# Design review: an antibody Fv against a molybdopterin synthase subunit

Target, the molybdopterin synthase sulfur carrier subunit from Gammaproteobacteria: MVEVLFFARIREQLGVDRLSLALPSAPINLQQFKQYLIENNDPSWAEVLLADNVVKAVNQEVVDDNHCLSEGDEIAFFPPVTGG

Starting Fv: VH: EVQLLESGGGLVQPGGSLRLSCAASGFTIGDYYLSWVRQAPGKGLEWVSSIENFTDDIYYADSVKGRFTISRDNSKNTLYLQMNSLRAEDTAVYYCARLAGVFVDDDGDNNVWGQGTTVTVSS VL: QAVLTQPASLSASPGASASLTCTLRSGISVGKKSIYWYQQKPGSPPQYLLRYKSDSLKQQGSGVPSRFSGSKDASANAGILLISGLQSEDEADYYCMINHKFDQVFGGGTKLTVL

Folding the sequences together gives this model.
Amino acid sequence: MVEVLFFARIREQLGVDRLSLALPSAPINLQQFKQYLIENNDPSWAEVLLADNVVKAVNQEVVDDNHCLSEGDEIAFFPPVTGG
Amino acid sequence: EVQLLESGGGLVQPGGSLRLSCAASGFTIGDYYLSWVRQAPGKGLEWVSSIENFTDDIYYADSVKGRFTISRDNSKNTLYLQMNSLRAEDTAVYYCARLAGVFVDDDGDNNVWGQGTTVTVSS
Amino acid sequence: QAVLTQPASLSASPGASASLTCTLRSGISVGKKSIYWYQQKPGSPPQYLLRYKSDSLKQQGSGVPSRFSGSKDASANAGILLISGLQSEDEADYYCMINHKFDQVFGGGTKLTVL
């Protein structure tokens, strides 16, 4: 199982703060996983999750879309840091 | 010098209310993830609540949800904890702390703690 | 079942090493978590020591001696704080902490006695 956490405006736009699900395949990277989430929820999720300013973290480490996921991961989506 | 200073503790009856303050100096409170952590007499540390620095996302431990409210006033550089419906098990030293955020590890000069303020809930 | 479990007490001699464990609940993999460690002396607030996720993803607190180090025992699902060359001032309570979902979770603490 992986845990997916949505923060701030991402949570508000999607209407959900968390998901718990099995990875649909292995291997799978974050780009493929975002597509899976969009296909298995609402098409409007694409506008939110695929925005170029969405920050992604896996197990409290900021990652890019090529990051490979594994069972037990915590995946966080949040807006970029604006403070200094 | 980076400092956190708690105040507002005291003796209160069960069912009562108390408001804790945490004055920050040496940094801008709105730039950091801030937490309240408590410690009952002779017991360990227990996380209570946190507020996110730029989104104002707020998190609570299950033991305090619906009774406690975290907030901050950036113009006063101060963090608050409003505690309502107090119970004997809320008796503790309450620390204000600058801890790592819940979704990204922190590499900075974080992990600053105040000296604590004591809350005693007793009839 | 507690999220983090620490032994209540541990004793060791001056000059020896102490190995303090922080065991994660079944279903939370230690390999996925950064383990934060804090020292607390009587009458004082906790002080940050270090965090450890892996040898490449770790951070020592400012002014914390290098004889404090972090590691993990994957077979025990535990984070480890190693204190080598024990000194009398190392006698304190030690807490581990993890970020888990939206929560910050502390262990119950270990009282280290240096005899």
């Amino acid at each position: 199982m992986v845990e997916v956490l949505f923060f701030a405006r991402i949570r508000e736009q999607l209407g959900v703060d968390r998901l718990s699900l099995a990875l649909p395949s292995a291997p799978i990277n974050l780009q493929q996983f975002k597509q899976y989430l969009i296909e298995n929820n609402d098409p409007s999720w694409a506008e939110v999750l695929l925005a170029d300013n969405v920050v992604k973290a896996v197990n409290q480490e900021v990652v890019d879309d090529n990051h490979c996921l594994s069972e037990g991961d915590e995946i966080a989506f949040f807006p970029p840091v604006t403070g200094g | 010098e980076v400092q956190l200073l708690e105040s507002g503790g005291g003796l209160v009856q069960p069912g009562g209310s108390l408001r804790l303050s945490c004055a920050a100096s040496g940094f801008t409170i709105g730039d950091y993830y801030l937490s309240w952590v408590r410690q009952a007499p002779g017991k360990g540390l227990e996380w209570v609540s946190s507020i996110e620095n730029f989104t104002d996302d707020i998190y609570y431990a299950d033991s305090v949800k619906g009774r406690f409210t975290i907030s901050r006033d950036n113009s006063k550089n101060t963090l608050y904890l409003q505690m309502n419906s107090l119970r004997a098990e809320d008796t503790a030293v309450y620390y204000c702390a600058r801890l790592a955020g819940v979704f990204v590890d922190d590499d900075g000069d974080n992990n600053v703690w105040g000296q604590g303020t004591t809350v005693t809930v007793s009839s | 079942q507690a999220v983090l479990t620490q032994p209540a007490s541990l004793s060791a001699s001056p000059g020896a090493s102490a190995s303090l464990t922080c065991t994660l609940r079944s279903g939370i993999s230690v390999g996925k978590k950064s383990i934060y460690w804090y020292q607390q002396k009587p009458g004082s607030p906790p002080q940050y020591l270090l965090r450890y996720k892996s040898d490449s993803l770790k951070q020592q607190g400012s002014g914390v001696p290098s004889r404090f180090s972090g590691s993990k025992d994957a077979s025990a699902n535990a984070g480890i704080l190693l204190i080598s060359g024990l000194q009398s001032e190392d006698e304190a309570d030690y807490y581990c902490m993890i970020n888990h979902k939206f929560d910050q979770v502390f262990g119950g603490g270990t009282k280290l006695t240096v005899l």

The site on the target includes a hydrophobic surface formed by strand residues Leu5, Phe7 and Phe78 and loop residues Ala8 and Pro79 to Val81. It also takes in Arg11, Arg18 and a polar, largely acidic region comprising Glu3, Asn59 to Glu61 and Ser70 to Glu74. Numbering is sequential along each chain and follows no antibody scheme.

Structures and outcomes alike are computed: each verdict rests on the score of a predicted interface, with nothing measured. Each step is built on and compared with the parent, the best design so far.

## 1. Light-chain p.Lys53Arg

Light-chain Lys53, in CDR-L2, hydrogen-bonds to the backbone of target Asn59. The arginine variant is inferior by the score and is dropped. It has no reliable predicted pose, so a poor fit of the larger guanidinium group is only a guess.

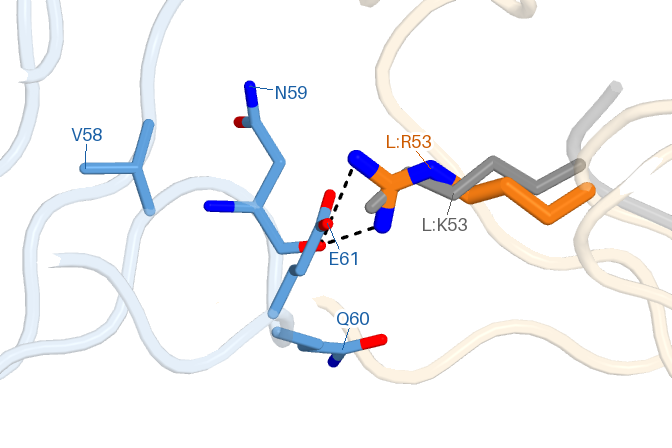
Light-chain p.Lys53Arg near target Asn59 to Glu61, with the old side chain gray, the new one orange and target residues blue. In every panel, a dashed line is a polar contact in that particular model; the discussion ignores those that don't recur across predictions.

## 2. Heavy-chain p.Phe103Ser + light-chain p.Lys33Ser + light-chain p.Phe102Tyr

Heavy-chain Phe103 (CDR-H3) rests on target Phe7 and Phe78. Light-chain Lys33 (CDR-L1) forms a salt bridge with target Glu74, and light-chain Phe102 (CDR-L3) lies against target Leu5, Phe7, Asp17 and Arg18.

By the score, the combination is inferior, and the parent stays. The variant cannot be placed with confidence. The serines plausibly give up hydrophobic contact and a charge pair, but no replacement can be blamed individually.

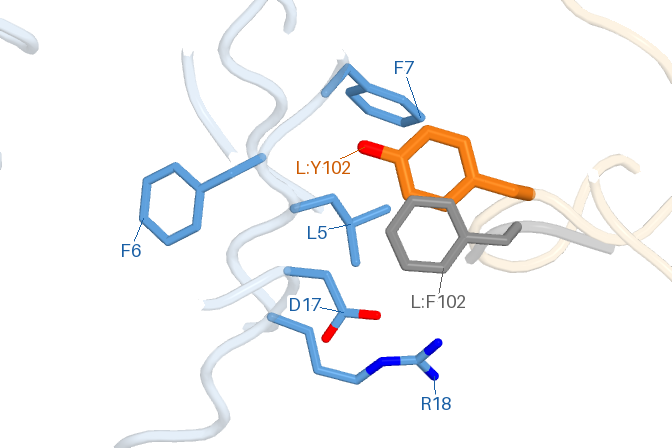
Light-chain p.Phe102Tyr, overlaid on the parent's pose, with target Leu5, Phe7, Asp17 and Arg18.

## 3. Light-chain p.Leu57Lys

Light-chain Leu57, in CDR-L2, only grazes target Glu61. Lysine is far superior by the score, and this variant becomes the parent.

The new side chain lies along target Glu61 and forms a salt bridge with it, which probably explains the gain. The improvement comes even though heavy-chain Asp105 now sits near that same negative charge and heavy-chain Val104 loses contact with target Phe78.

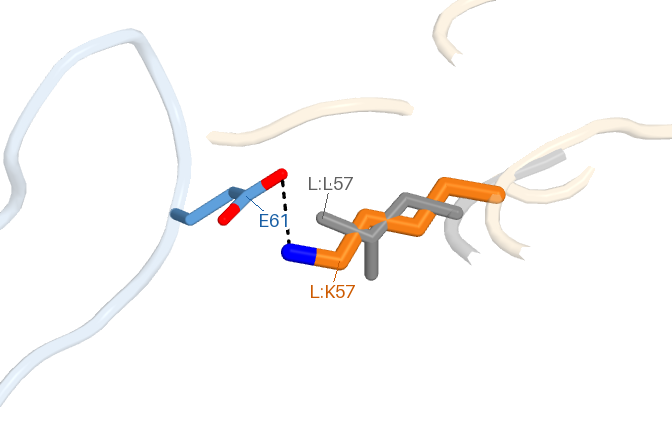
Light-chain p.Leu57Lys beside target Glu61.

## 4. Heavy-chain p.Phe54Leu

Heavy-chain Phe54, in CDR-H2, contacts target Val81. The replacement scores about level with the parent and is not kept. Leucine retains that contact and also reaches target Gly83, suggesting that an aromatic ring is not essential here.

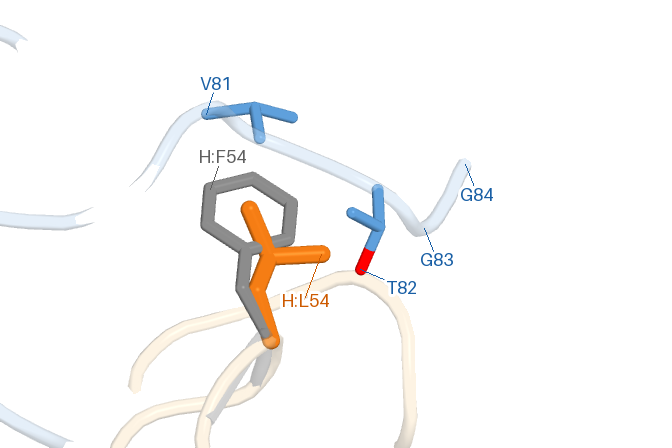
Heavy-chain p.Phe54Leu with target Val81 to Gly84.

## 5. Light-chain p.Lys33Arg

Light-chain Lys33 pairs with the carboxylate of target Glu74. Arginine proves inferior by the score, so lysine stays.

The salt bridge disappears, leaving only marginal contact with target Gln60 and Glu74. Heavy-chain Val104 also loses target Val62, and light-chain Lys101 loses target Leu5. With charge conserved, side-chain geometry is the likely problem.

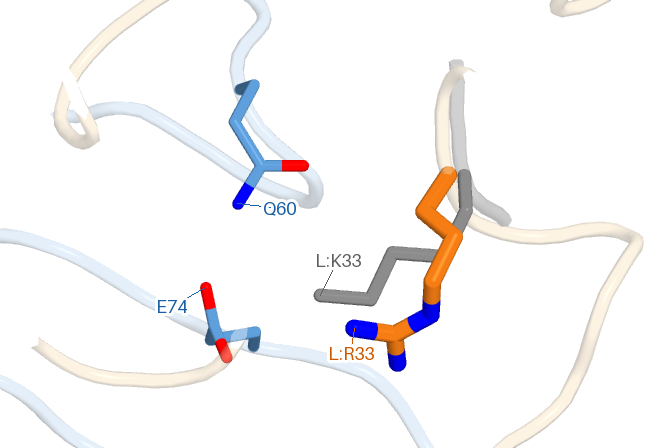
Light-chain p.Lys33Arg with target Gln60 and Glu74.

## 6. Heavy-chain p.Val102Ile + light-chain p.Lys32Arg + light-chain p.His100Arg

Heavy-chain Val102 (CDR-H3) brushes target Gln60, and light-chain His100 (CDR-L3) lightly touches target Glu74. Light-chain Lys32 (CDR-L1) contacts target Asn59 and Gly72, hydrogen-bonds to Ser70 and the Glu71 backbone, and forms a salt bridge with Asp73.

This variant is far inferior by the score and is discarded. No dependable pose emerges. Disruption of the lysine's polar network is a reasonable suspicion, although the three effects cannot be separated.

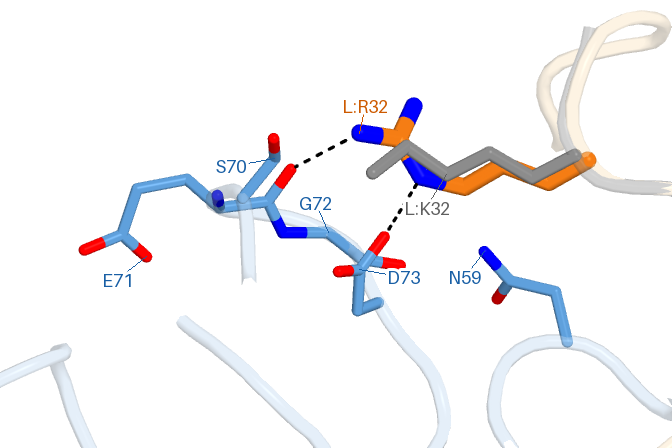
Light-chain p.Lys32Arg with target Asn59 and Ser70 to Asp73.

## 7. Heavy-chain p.Thr55Phe

Heavy-chain Thr55, in CDR-H2, sits against target Ala8. The score is essentially unchanged, and threonine remains. Phenylalanine keeps target Ala8 and adds Phe78, Pro79 and Val81. The contacts do not explain why this broader packing brings no gain.

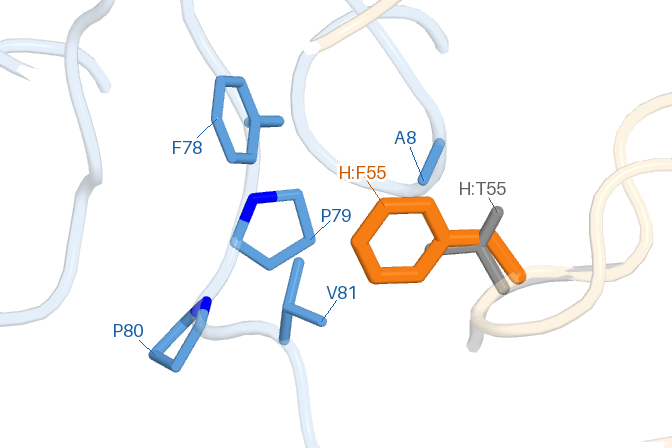
Heavy-chain p.Thr55Phe with target Ala8 and Phe78 to Val81.

## 8. Heavy-chain p.Thr55Val

The same threonine, next to target Ala8, exchanges its hydroxyl for a methyl group. Variant and parent are comparable by the score, so the parent stands.

Valine still touches target Ala8, which suggests the hydroxyl is dispensable. Elsewhere, heavy-chain Asp105 gains packing against target Gln60 and light-chain His100 hydrogen-bonds to target Glu74, without evident benefit.

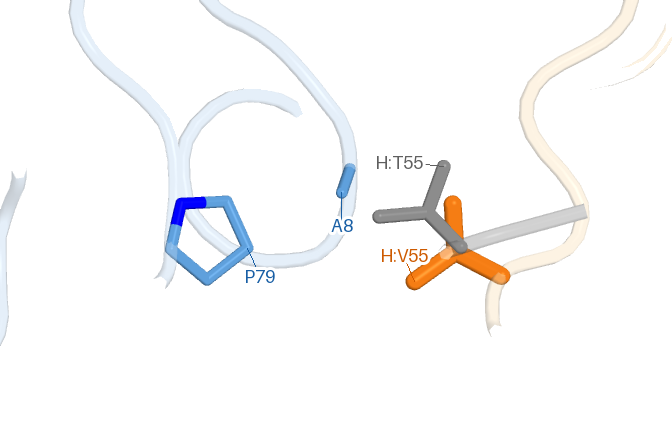
Heavy-chain p.Thr55Val with target Ala8 and Pro79.

## 9. Heavy-chain p.Phe103Leu

Heavy-chain Phe103 meets the aromatic pair of target Phe7 and Phe78. Leucine is superior by the score and is carried forward.

It contacts both target residues, while heavy-chain Val104 loses touch with target Val62. A smaller, branched side chain may settle more easily against the two rings, though the contacts alone do not account for the improvement.

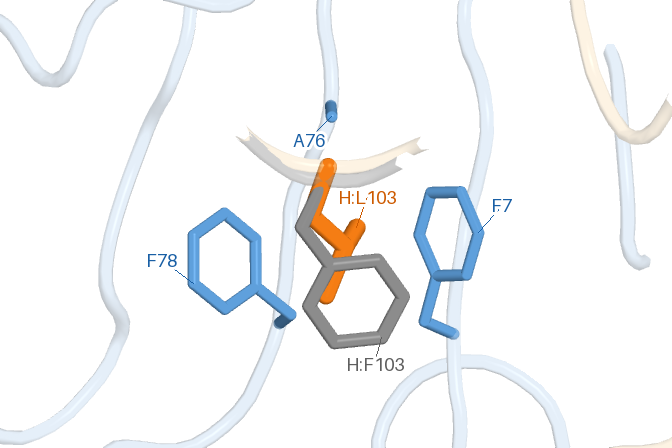
Heavy-chain p.Phe103Leu with target Phe7, Ala76 and Phe78.

## 10. Light-chain p.Lys32Gly

Light-chain Lys32 touches target Asn59 and engages the Ser70 to Asp73 loop through hydrogen bonds and a salt bridge. With glycine, the design is far inferior by the score and is set aside.

Only faint contact with target Asn59 and Gln60 remains at this position. Losing the polar network probably outweighs a new contact between heavy-chain Val104 and target Gln60.

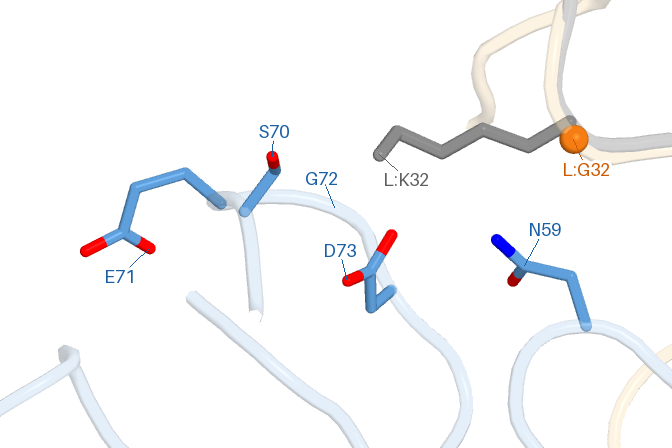
Light-chain p.Lys32Gly with target Asn59 and Ser70 to Asp73.

## 11. Light-chain p.Lys32Val

Valine puts a short, branched hydrocarbon in place of the lysine that reaches target Ser70, Glu71 and Asp73. The result is far inferior by the score, and lysine is retained.

Valine contacts target Asn59, and heavy-chain Phe54 picks up target Thr82. Such packing apparently cannot stand in for the bonds made by the lysine's ammonium group.

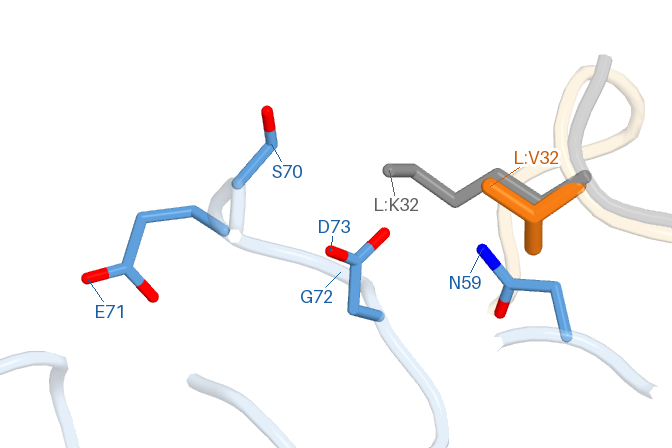
Light-chain p.Lys32Val with target Asn59 and Ser70 to Asp73.

## 12. Heavy-chain p.Phe54Arg + heavy-chain p.Thr55Gln + light-chain p.Phe102Leu

Heavy-chain Phe54 and Thr55 touch target Val81 and Ala8, respectively, while light-chain Phe102 spans target Leu5, Phe7, Asp17 and Arg18. Together the replacements are inferior by the score, and none is kept.

Arginine still meets target Val81, glutamine scarcely reaches target Ala8, and leucine holds only target Leu5 and Phe7. Light-chain Lys101 loses target Leu5, while heavy-chain Val104 regains target Val62. Two polar side chains may suit this hydrophobic surface poorly, but the step does not isolate them.

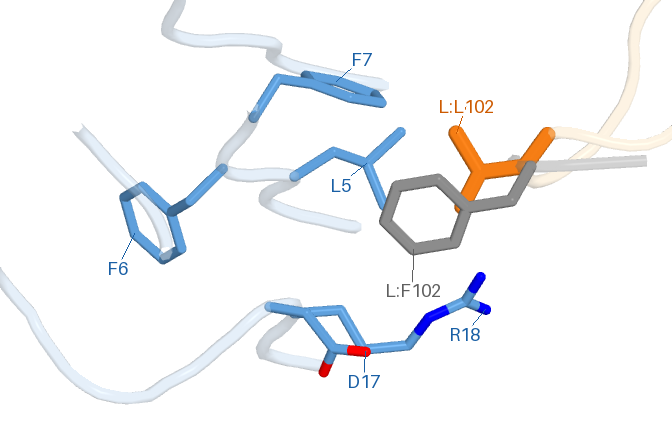
Light-chain p.Phe102Leu with target Leu5, Phe7, Asp17 and Arg18.

## 13. Heavy-chain p.Phe54Leu + light-chain p.Lys101Leu + light-chain p.Phe102Leu

Light-chain Lys101, in CDR-L3, contacts target Glu3 and Leu5, forms a salt bridge with Glu3, and hydrogen-bonds through its backbone to target Glu74. Heavy-chain Phe54 rests on target Val81, and light-chain Phe102 on target Leu5, Phe7, Asp17 and Arg18. The score shows a near tie, leaving the parent in place.

Heavy-chain Leu54 keeps target Val81. Light-chain Leu101 touches target Glu3, Arg18 and Glu74 and preserves the backbone bond, while light-chain Leu102 meets only target Phe7. Light-chain His100 gains a hydrogen bond to target Glu74, and heavy-chain Asp57 loses packing against target Ala8. The salt bridge to target Glu3 seems expendable, at least in this combination.

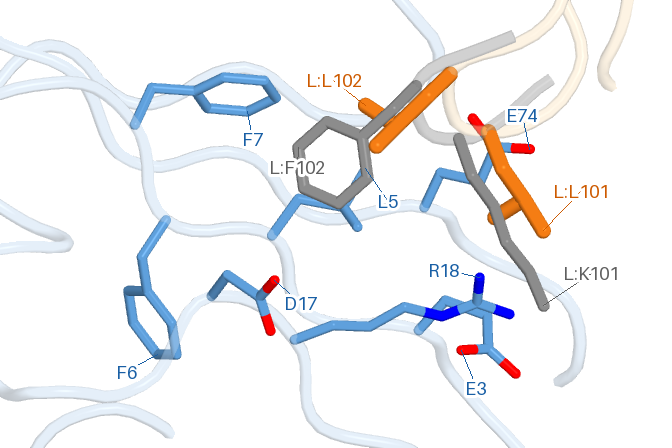
Light-chain p.Lys101Leu + p.Phe102Leu with target Glu3, Leu5, Phe7, Arg18 and Glu74.

## 14. Light-chain p.Lys32Ile

Isoleucine replaces the lysine that lies between target Asn59 and the Ser70 to Asp73 loop. By the score it is far inferior, and the parent is unchanged.

It packs only against target Asn59, though light-chain His100 gains its bond to target Glu74. Glycine, valine and isoleucine differ in size yet all fare badly, which points to the missing charge and hydrogen bonds.

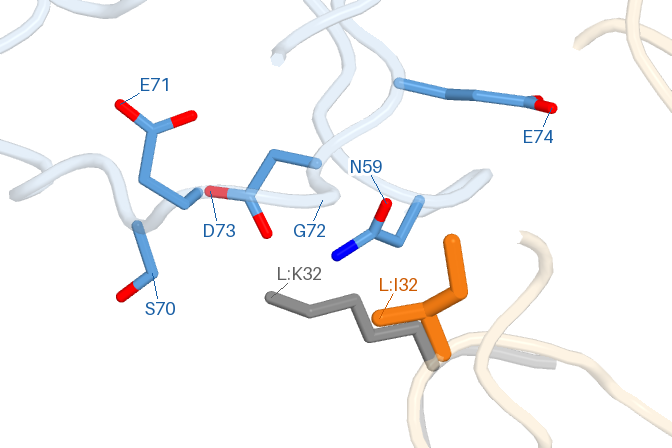
Light-chain p.Lys32Ile with target Asn59 and Ser70 to Glu74.

## 15. Heavy-chain p.Asp57Thr

Heavy-chain Asp57, in CDR-H2, touches target Ala8, hydrogen-bonds to its backbone and forms a salt bridge with Arg11 in a target helix. Threonine is far inferior by the score and is not adopted.

It makes only glancing contact with both residues, while light-chain His100 again bonds to target Glu74. The carboxylate probably matters because it can accept a backbone hydrogen bond and pair with arginine at once.

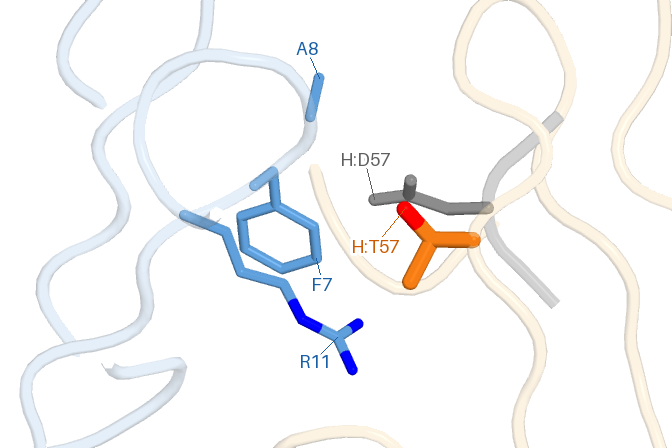
Heavy-chain p.Asp57Thr with target Phe7, Ala8 and Arg11.

## 16. Light-chain p.Phe102Trp

Light-chain Phe102 covers target Leu5, Phe7, Asp17 and Arg18. Enlarging the ring gives a design far inferior by the score, so phenylalanine stays.

Tryptophan keeps target Leu5 and Phe7 but trades Asp17 and Arg18 for Gln60 and Ala76. Heavy-chain Asp57 loses packing against target Ala8, light-chain Lys32 its bond to target Glu71, and light-chain Lys101 its contact with target Leu5. These scattered losses suggest that the bulky indole shifts the wider interface.

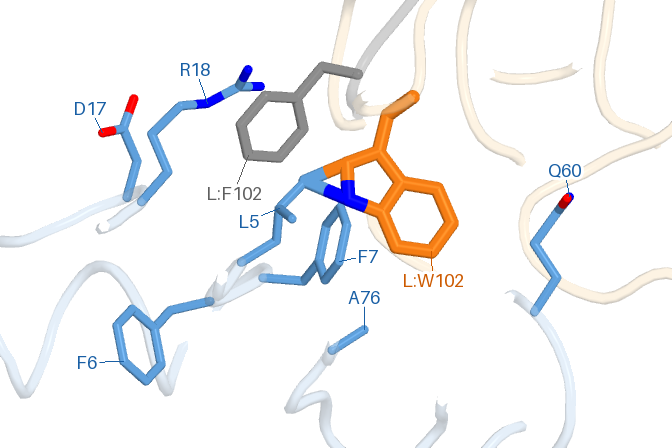
Light-chain p.Phe102Trp with target Leu5, Phe7, Asp17, Arg18, Gln60 and Ala76.

## 17. Heavy-chain p.Asp105Tyr

Heavy-chain Asp105, in CDR-H3, shares a backbone-to-backbone hydrogen bond with target Gln60 and lies near the like charge of target Glu61. Tyrosine is inferior by the score and is dropped.

The backbone bond survives, the like-charge pairing is gone, and light-chain His100 bonds to target Glu74. These contacts leave the decline unexplained.

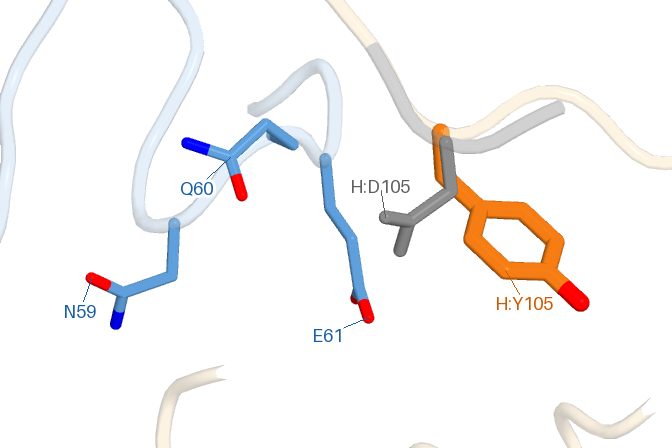
Heavy-chain p.Asp105Tyr with target Asn59, Gln60 and Glu61.

## 18. Heavy-chain p.Phe54Trp + light-chain p.Lys101Leu + light-chain p.Phe102Ile

Heavy-chain Phe54 touches target Val81. Light-chain Lys101 engages target Glu3, Leu5 and Glu74, and light-chain Phe102 covers target Leu5, Phe7, Asp17 and Arg18. The combination is superior by the score, and all three replacements are kept.

Tryptophan reaches target Phe78 as well as Val81. Leucine contacts target Glu3 and Glu74 with the backbone bond intact, isoleucine sits on target Phe7, and light-chain His100 bonds to target Glu74. Step 13 shares light-chain Leu101 and scores level with the same parent, so the advantage likely involves the tryptophan, the isoleucine or both.

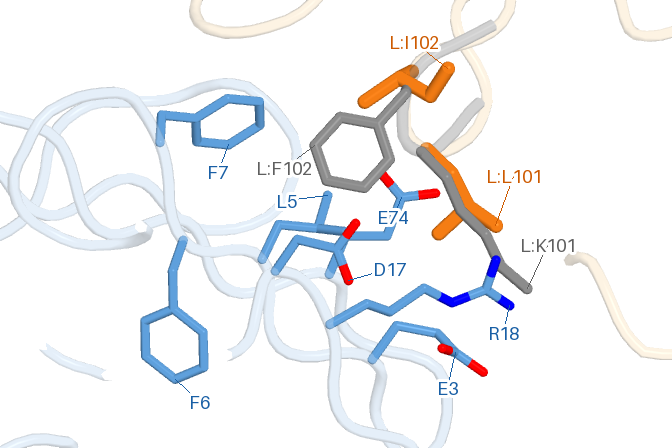
Light-chain p.Lys101Leu + p.Phe102Ile with target Glu3, Leu5, Phe7, Arg18 and Glu74.

## The best design

The step 18 variant ranks highest overall: VH: EVQLLESGGGLVQPGGSLRLSCAASGFTIGDYYLSWVRQAPGKGLEWVSSIENWTDDIYYADSVKGRFTISRDNSKNTLYLQMNSLRAEDTAVYYCARLAGVLVDDDGDNNVWGQGTTVTVSS VL: QAVLTQPASLSASPGASASLTCTLRSGISVGKKSIYWYQQKPGSPPQYLLRYKSDSKKQQGSGVPSRFSGSKDASANAGILLISGLQSEDEADYYCMINHLIDQVFGGGTKLTVL

It carries heavy-chain p.Phe54Trp + p.Phe103Leu and light-chain p.Leu57Lys + p.Lys101Leu + p.Phe102Ile. It is far superior to the start by the score, and its interface is predicted with confidence, although whether it binds is unknown.

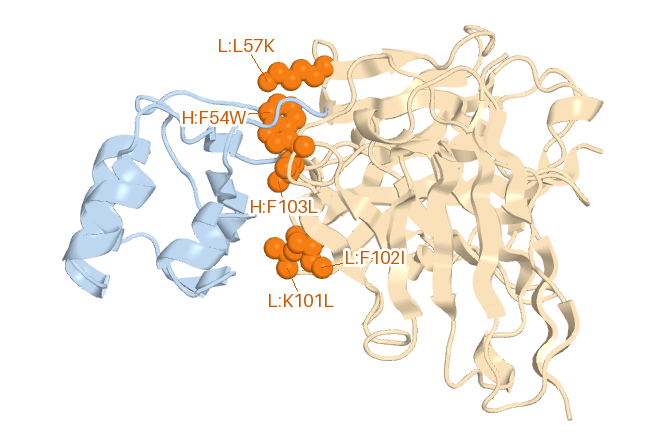
The whole final complex, with the target pale blue, the binder pale orange and side chains that differ from the start as orange spheres.

## What this target wants from a binder

The predictions favor lysines facing the acidic region: light-chain Lys32 at target Ser70 to Asp73, light-chain Lys33 at target Glu74, light-chain Lys53 at target Asn59 and Glu61, and light-chain Lys57 at target Glu61. They also strongly favor aspartate over threonine at heavy-chain 57, facing target Ala8 and Arg11.

On the hydrophobic surface, fit appears to count for more than the extent of contact. Leucine is preferred to phenylalanine at heavy-chain 103, against target Phe7 and Phe78. Heavy-chain Trp54 and light-chain Leu101 and Ile102 are supported as a set. Heavy-chain 55 accepts threonine, valine or phenylalanine, while heavy-chain Tyr59 contacts target Phe7 but is untested.

The predictions argue against glycine or branched hydrophobic residues at light-chain 32, arginine at light-chain 33 or 53, tryptophan at light-chain 102 and tyrosine at heavy-chain 105. Overall, they favor keeping the CDR-L1 and CDR-L2 lysines and heavy-chain Asp57 while adjusting hydrophobic shape around target Phe7 and Phe78.